Substitutions in a nanobody modelled against the sigma factor RpoE

The starting nanobody covers a mostly helical surface in the C-terminal part of RpoE, an ECF RNA polymerase sigma factor from Blautia. The surface combines charged and polar side chains with a neighboring hydrophobic patch. The structures and all effects on binding described here are a model's predictions rather than measurements.

Target sequence: MRINEDNFVEQLKFRNEKALEYVIDNYGRIVKSVIKKHLFSLEYYQEECINDVFLAVWENINSYRAEKSSFTNWIAGISRYKAIDYKRKYLNREQAENLDDVVAGEEDREQLKLIEKELSEEMEEMLSCLNPEDRELFMKLYVDEMEPEEVSRQTGIKKDVIYNRVSRGKRKIRKLFSGQKGENSYEQ

Starting nanobody: DVQLVESGGGLVQAGGSLGLSCAASGTISKYNIMGWYRQAPGKQREMVATSTISGSTDYADSAKGRFTISRDNAKNTVYLQMNSLKPEDTAVYYCNYEQFENVFFSIDYWGQGTQVTVSS

Backbone model:
Amino acid sequence: MRINEDNFVEQLKFRNEKALEYVIDNYGRIVKSVIKKHLFSLEYYQEECINDVFLAVWENINSYRAEKSSFTNWIAGISRYKAIDYKRKYLNREQAENLDDVVAGEEDREQLKLIEKELSEEMEEMLSCLNPEDRELFMKLYVDEMEPEEVSRQTGIKKDVIYNRVSRGKRKIRKLFSGQKGENSYEQ
Amino acid sequence: DVQLVESGGGLVQAGGSLGLSCAASGTISKYNIMGWYRQAPGKQREMVATSTISGSTDYADSAKGRFTISRDNAKNTVYLQMNSLKPEDTAVYYCNYEQFENVFFSIDYWGQGTQVTVSS
Repeated sequence: MRINEDNFVEQLKFRNEKALEYVIDNYGRIVKSVIKKHLFSLEYYQEECINDVFLAVWENINSYRAEKSSFTNWIAGISRYKAIDYKRKYLNREQAENLDDVVAGEEDREQLKLIEKELSEEMEEMLSCLNPEDRELFMKLYVDEMEPEEVSRQTGIKKDVIYNRVSRGKRKIRKLFSGQKGENSYEQ
Repeated sequence: DVQLVESGGGLVQAGGSLGLSCAASGTISKYNIMGWYRQAPGKQREMVATSTISGSTDYADSAKGRFTISRDNAKNTVYLQMNSLKPEDTAVYYCNYEQFENVFFSIDYWGQGTQVTVSS
């Protein structure tokens, strides 16, 4: 079966591996652009992170809603979150400054900024399931990319409580927005 | 790796009490959450109570007022005191240790589970 822009999402849902090849071939540049921007100082981990993005697409395609977001924006969002998670796991505290200086093309940089704006709006929708205090906590950590120690100092919330609230909030978001239900790490 | 050793559990009459204990050993993270989950026959595993290192606690609605979680950080041990037990509390109770590498990444470790049976 020929995979094209009109059918690749449906074919991913049917577990057709040729549809994943289509995603890699046609959306790989955006994924690489996001990953290289955020992980430019962690070059060794870029390929692993890129692979994790495609795996996440494969595993989570049933959560994609074309009426809410273009596939370009959706995969770029996954890429951003994967890159942020990698950066926090491996970078140790030193943030790369001025990531815009390492982005190659001006057209790619402008497209990325527009995607990040739309992603911020989609993030706010997902966070609406959280109470206002937890939503603000997620905004500080994920959108503003603040370190947990600085968030703790600003809010007066102890760091281990921040860790707990983020963990529970992520599970609530995942339960409501990423799976059809019953997708829960506690059951495995 | 983290190993969990659970103790307690058993058969008790409705209205009675039981204490559960769970000790964690191995590579203990600076930030972790310990707690108790339970799974009744034909139901999904659910949170009962959790405690952070600083002593902040969360309880399921079904446990509030009857169950008390406490924690001994020197021993890396969490306790669940269960009072006023009801037949619907019958389940396998699992110790959970959530180990954080950072605020976005954690790994769950689970105990083997201990049966709690509340007879009418």

Numbering is sequential along each chain, with no antibody scheme applied. Nanobody Tyr31 in CDR1 hydrogen-bonds to target Lys159, while Thr52, Ile53 and Ser54 in CDR2 bond to target Asp160. In CDR3, Glu98 and Asp108 form salt bridges with target Arg171, and Val103 and Phe104 cover the patch around target Leu141. All substitutions are in the nanobody, and each candidate is compared with the baseline, the best design up to that point.

Phe100Trp, in CDR3, is predicted to diminish binding. The phenylalanine rests against target Tyr163 and Ser167, whereas the tryptophan variant cannot be placed reliably. The larger indole may not fit this space.

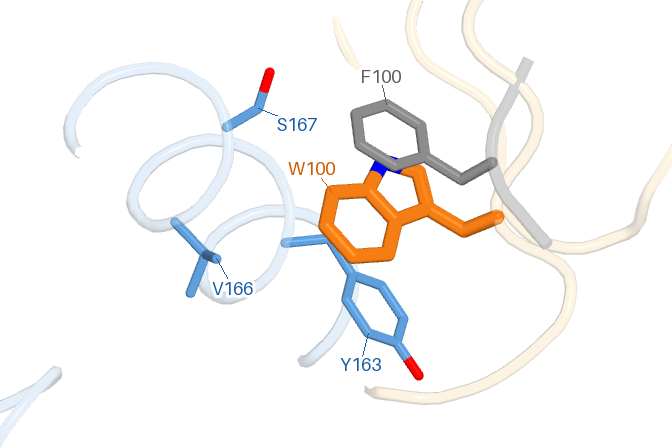
Phe100Trp near target Tyr163, Val166 and Ser167, with the old side chain in gray, the new one in orange and target residues in blue. The close-ups each come from a single predicted structure, whose polar contacts are dashed; the description keeps to bonds found in a majority of the models.

The CDR3 pair Glu98Tyr and Glu101Arg is strongly disfavored by the calculation. Glu98 hydrogen-bonds to target Ser167 and pairs with Arg171, while Glu101 has no stable partner. The variant has no dependable binding mode. Removing the salt bridge and adding positive charge near a basic helix could both contribute.

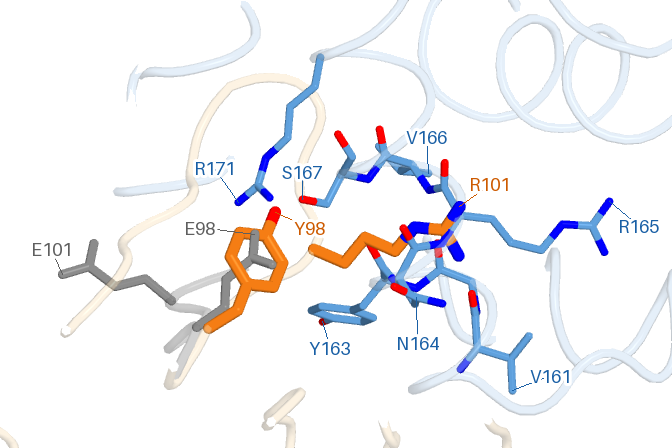
Glu98Tyr and Glu101Arg overlaid on the baseline complex near target Tyr163, Ser167 and Arg171.

A candidate combining Ile33Val, Ser56Val and Asn102Leu, one in each CDR, is less likely to bind, by the model. Ile33 lies against target Asn164, and the other two only graze Val161 and Tyr163. The variant's position is uncertain, so the contacts do not identify a cause.

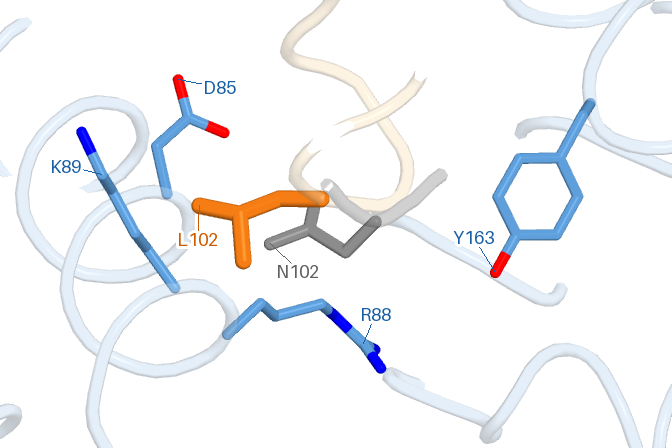
Asn102Leu overlaid on the baseline complex near target Asp85, Arg88, Lys89 and Tyr163.

Gln99Tyr, in CDR3, is predicted to boost binding and enters the baseline. Neither side chain contacts the target consistently. The nanobody shifts, bringing its Lys30 close to the like-charged target Lys159, which does not explain the gain. An indirect effect on loop shape is possible.

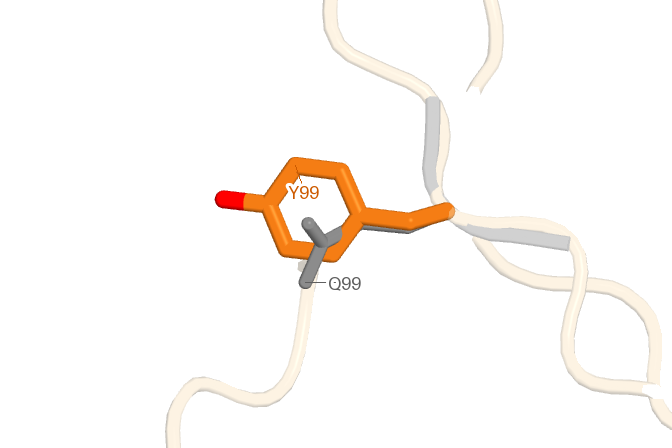
Gln99Tyr with the two nanobodies overlaid and no target residue close enough to be drawn.

Together, Thr27Val in CDR1 and Phe105Glu in CDR3 are predicted to be advantageous, and both are retained. Position 27 has no persistent contact before or after. Phe105 only brushes target Lys170 in this baseline, whereas the glutamate hydrogen-bonds to target Ser33 and lies against Lys36. These contacts may help, although the two substitutions are not tested separately.

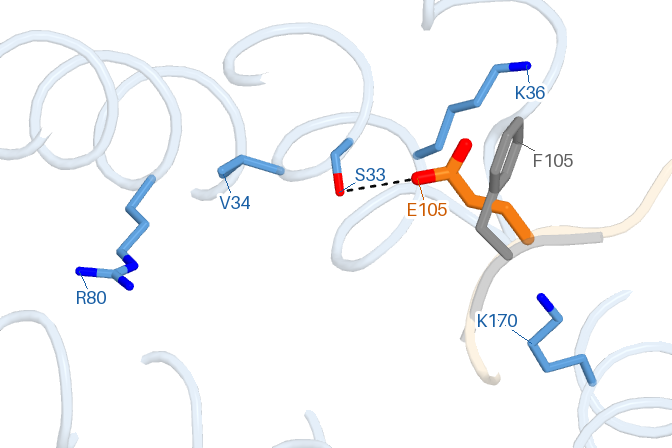
Phe105Glu near target Ser33, Lys36 and Lys170.

The calculation favors the CDR3 combination of Glu101Phe, Val103Ile and Glu105Phe, which becomes the baseline. The nanobody shifts again. Phe101, replacing a glutamate with no stable contact, packs against target Glu17, Leu20, Glu21 and Ile24. The restored Phe105 leaves Ser33 and Lys36 for a largely hydrophobic pocket formed by target Leu20, Ile24, Asn51, Phe54 and Leu55. Ile103 keeps the valine's contacts with target Leu141, Pro148, Tyr163 and Val166 and adds Ile162.

Elsewhere, nanobody Phe104 loses contact with target Lys37, and Asp1 gains backbone hydrogen bonds with target Arg15 and Glu17, despite sharing the latter's charge. CDR3 now bridges the N-terminal and C-terminal helices of the target. Greater burial of nonpolar surface is a plausible source of the gain, but no one substitution can be credited.

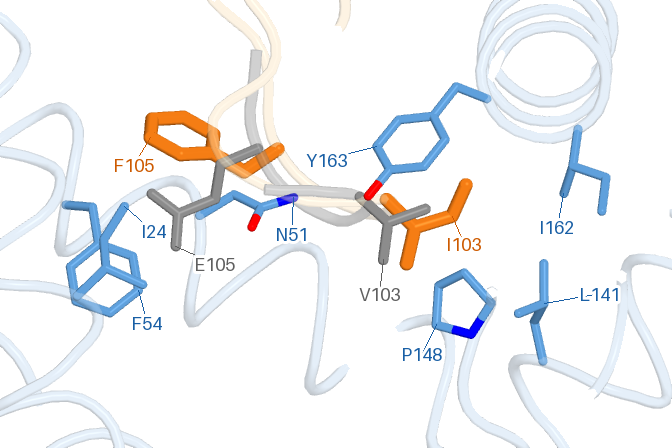
Val103Ile and Glu105Phe, with the two nanobodies overlaid, near target Ile24, Phe54, Leu141 and Ile162.

Val27Thr, Tyr99Asp and Ile103Val are jointly predicted to be highly deleterious. In the current baseline, Val27 packs against target Glu17 and Lys18, and Tyr99 lies on Glu17 and hydrogen-bonds to Glu21. The variant binds in a different orientation, with Thr27 unengaged, Asp99 making a backbone hydrogen bond with target Lys170, and Val103 moving to Phe138, Tyr142 and Lys170. Repulsion between the aspartate and the two target glutamates may contribute.

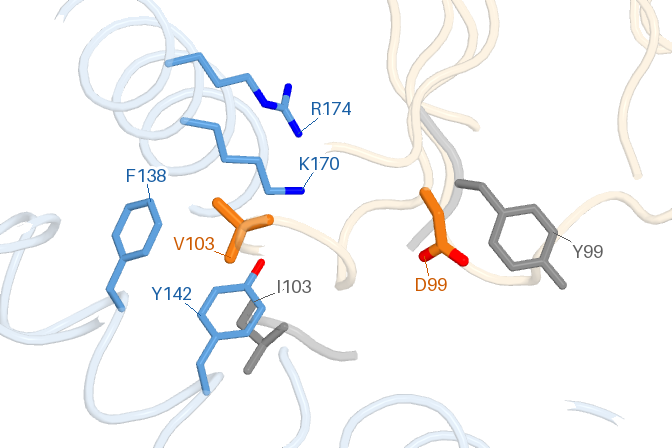
Tyr99Asp and Ile103Val, with the two nanobodies overlaid, near target Phe138, Tyr142 and Lys170.

With Phe100Met, the nanobody is less likely to bind, by the model. Methionine keeps the contact with target Tyr163 but loses Ser167. Hydrogen bonds from nanobody Tyr37 to target Arg171 and from Asp58 to target Asn164 also disappear. Taken with the tryptophan result, this suggests that the site suits a flat ring of phenylalanine's size.

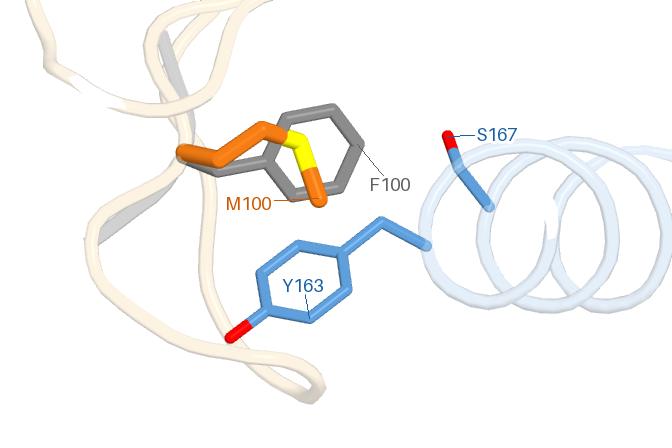
Phe100Met near target Tyr163 and Ser167.

A large drop in binding is predicted for Val27Ala, Ser56Thr and Phe101Asn together. The nanobody reorients. Ala27 lacks the valine's contacts with target Glu17 and Lys18, Thr56 meets Asn164 instead of skimming Val161, and Asn101 hydrogen-bonds to Arg88, leaving the surface around Leu20 and Ile24. The smaller side chains at 27 and 101 may be unable to hold the N-terminal helix.

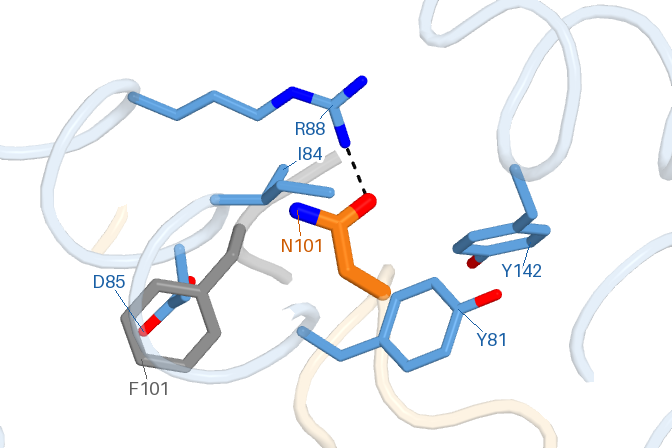
Phe101Asn, with the two nanobodies overlaid, near target Ile84, Asp85 and Arg88.

The CDR3 set Tyr99Val, Phe105Thr and Tyr109Val is predicted to be severely damaging. It removes the tyrosine hydrogen bonds to target Glu21 and Glu17, along with the ring that fills the pocket at target Phe54. No reliable complex emerges. Short, branched side chains probably cannot reach the same partners.

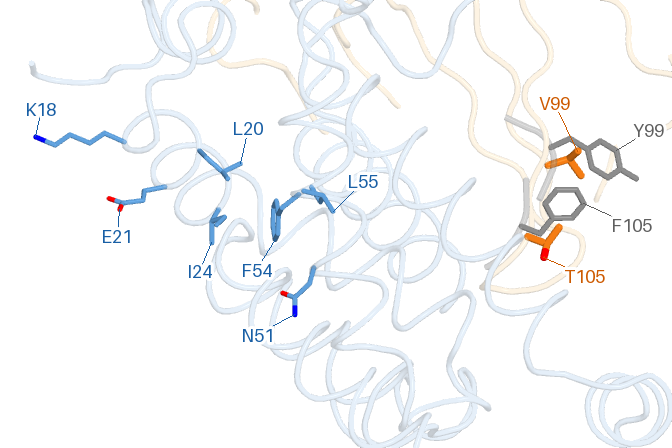
Tyr99Val and Phe105Thr near target Leu20, Glu21, Ile24 and Phe54.

Ser54Tyr, in CDR2, is disfavored by the calculation. Serine hydrogen-bonds to target Asp160 through both backbone and side chain, whereas tyrosine merely rests against it. Nanobody Ser56 picks up a bond to Asp160, but Asp58 loses its bond to target Asn164. A small hydroxyl appears better placed to serve this carboxylate.

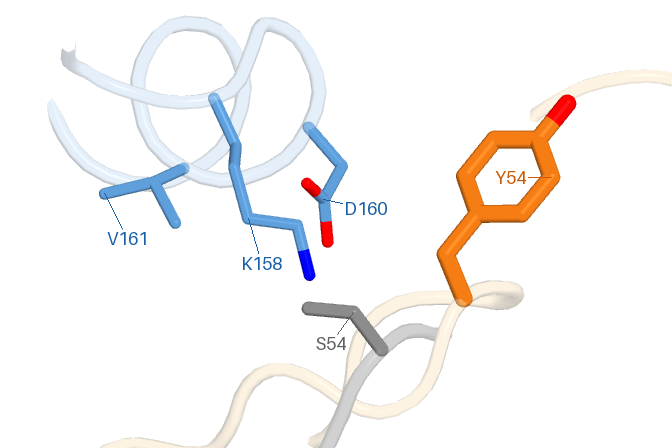
Ser54Tyr near target Lys158, Asp160 and Val161.

Combining Asn102Arg, Ile103Val and Phe104Leu at the tip of CDR3 is predicted to diminish binding sharply. Asn102 is peripheral, but Ile103 fills the patch at target Leu141, and Phe104 packs against target Glu47, Leu141 and Tyr142, with backbone hydrogen bonds to Asn51 and Lys170. The model cannot place the variant with confidence. Trimming both hydrophobic side chains may loosen the tip, though the arginine could also matter.

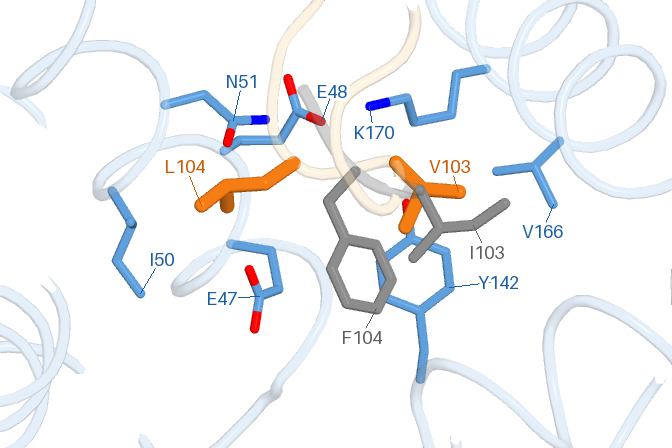
Ile103Val and Phe104Leu overlaid on the baseline complex near target Glu47, Asn51, Tyr142 and Val166.

The candidate carrying Tyr31Phe, Thr52Ile and Phe100Leu is far less likely to bind, by the model. It lacks the hydroxyls that bond to target Lys159 and Asp160, as well as the ring against Tyr163. Its placement is unresolved, and any of these losses could be responsible.

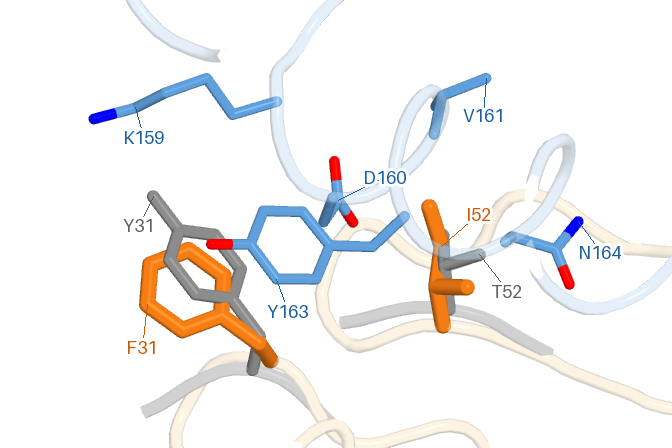
Tyr31Phe and Thr52Ile overlaid on the baseline complex near target Lys159, Asp160 and Asn164.

Phe104Lys alone is predicted to be highly deleterious. The ring that covers target Leu141 and Tyr142 gives way to a flexible, charged chain, and no well-defined complex remains. Although target Glu47 is nearby, the position appears to depend on nonpolar packing, and target Lys170 may repel the new charge.

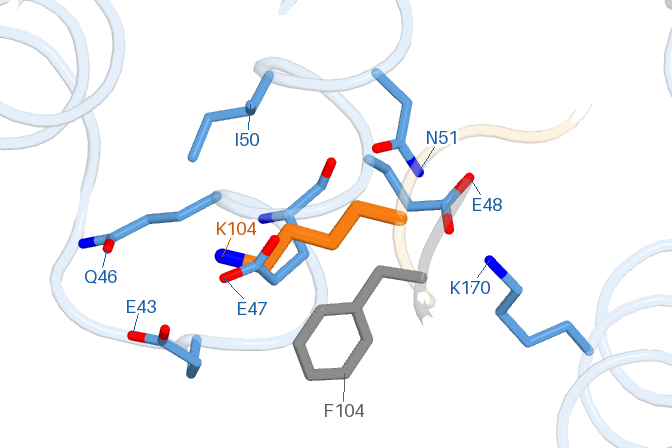
Phe104Lys overlaid on the baseline complex near target Glu47, Asn51 and Lys170.

Ser56Ala, in CDR2, is predicted to be neutral, and the baseline keeps its serine. Both residues make only marginal contact with target Val161, so this hydroxyl seems dispensable.

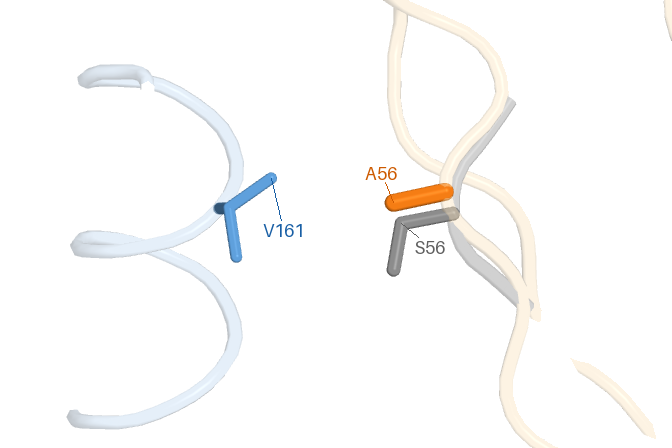
Ser56Ala beside target Val161.

The calculation strongly disfavors Phe105Tyr. The ring still meets target Ile24, Asn51 and Phe54 but loses Leu20 and Leu55, and nanobody Tyr99 no longer bonds to target Glu21. The added hydroxyl probably keeps the ring from seating fully between the leucines. Glutamate was acceptable at this position in an earlier baseline, but there it faced a different, polar surface.

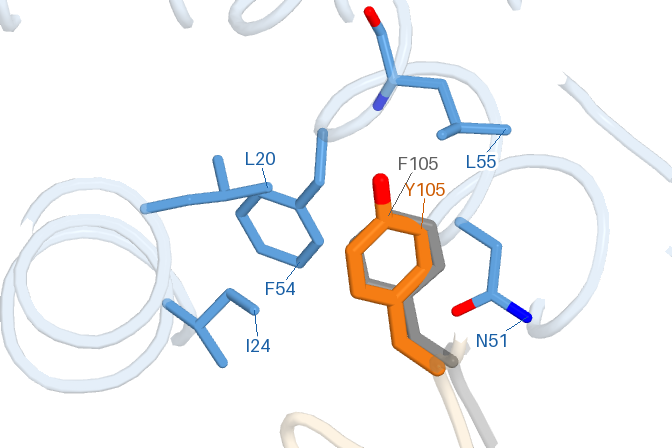
Phe105Tyr near target Leu20, Ile24, Asn51, Phe54 and Leu55.

Ser54Trp is predicted to be severely damaging. As with tyrosine, packing replaces the serine's hydrogen bonds to target Asp160, nanobody Ser56 takes up a bond to that residue, and Asp58 releases target Asn164. The contacts do not explain the larger penalty, which may reflect the greater bulk.

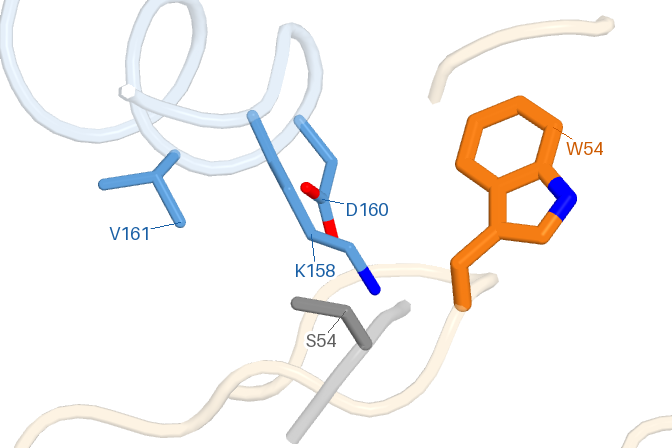
Ser54Trp near target Lys158, Asp160 and Val161.

Tyr31Arg, Phe100Ile and Ile107Phe together are predicted to diminish binding greatly. Tyr31 and Phe100 both lie against target Tyr163, and Ile107 in CDR3 packs against target Leu55 and Trp58. The variant has no trustworthy orientation. Charge repulsion from target Lys159, loss of the two rings and crowding at position 107 are all possible causes.

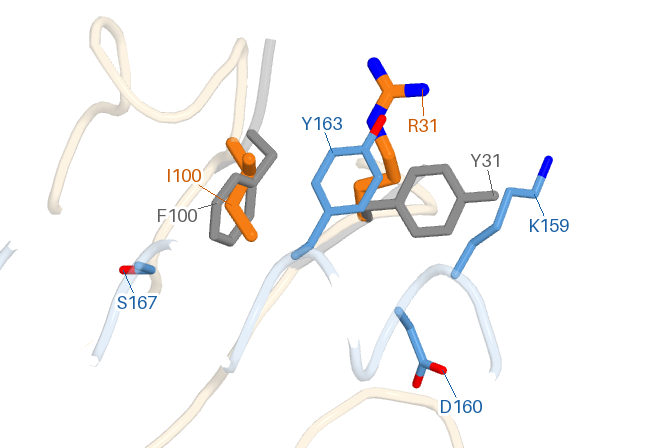
Tyr31Arg and Phe100Ile overlaid on the baseline complex near target Lys159, Asp160, Tyr163 and Ser167.

The best design overall carries Thr27Val, Gln99Tyr, Glu101Phe and Val103Ile, with position 105 back at its original phenylalanine. It is far more likely to bind than the starting nanobody, by the model, and its interface is predicted with confidence.

Final nanobody: DVQLVESGGGLVQAGGSLGLSCAASGVISKYNIMGWYRQAPGKQREMVATSTISGSTDYADSAKGRFTISRDNAKNTVYLQMNSLKPEDTAVYYCNYEYFFNIFFSIDYWGQGTQVTVSS

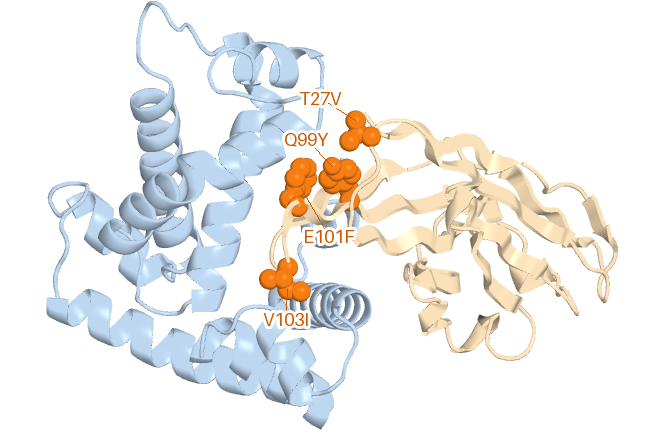
The final complex, with the target in pale blue, the nanobody in pale orange and side chains that differ from the start as orange spheres.

The predictions favor a binder whose CDR3 spans two hydrophobic regions of RpoE. Nanobody Phe101, Phe105 and Ile107 cover the N-terminal region around target Leu20, Ile24, Phe54 and Leu55, while Ile103 and Phe104 cover the patch around target Leu141. Phe100 rests against target Tyr163. Single substitutions support phenylalanine at 100, 104 and 105, and tyrosine over glutamine at 99. The evidence for nonpolar residues at 27, 101 and 103 comes only from combinations.

Around this core, the favored design places hydroxyls at 31, 52 and 54 against target Lys159 and Asp160, acidic residues at 98 and 108 against target Arg171, and tyrosines at 99 and 109 against target Glu21 and Glu17. Position 56 tolerates alanine. The predictions argue against bulky rings at 54, tryptophan or methionine at 100, a positive charge at 104 and a hydroxyl on the buried ring at 105.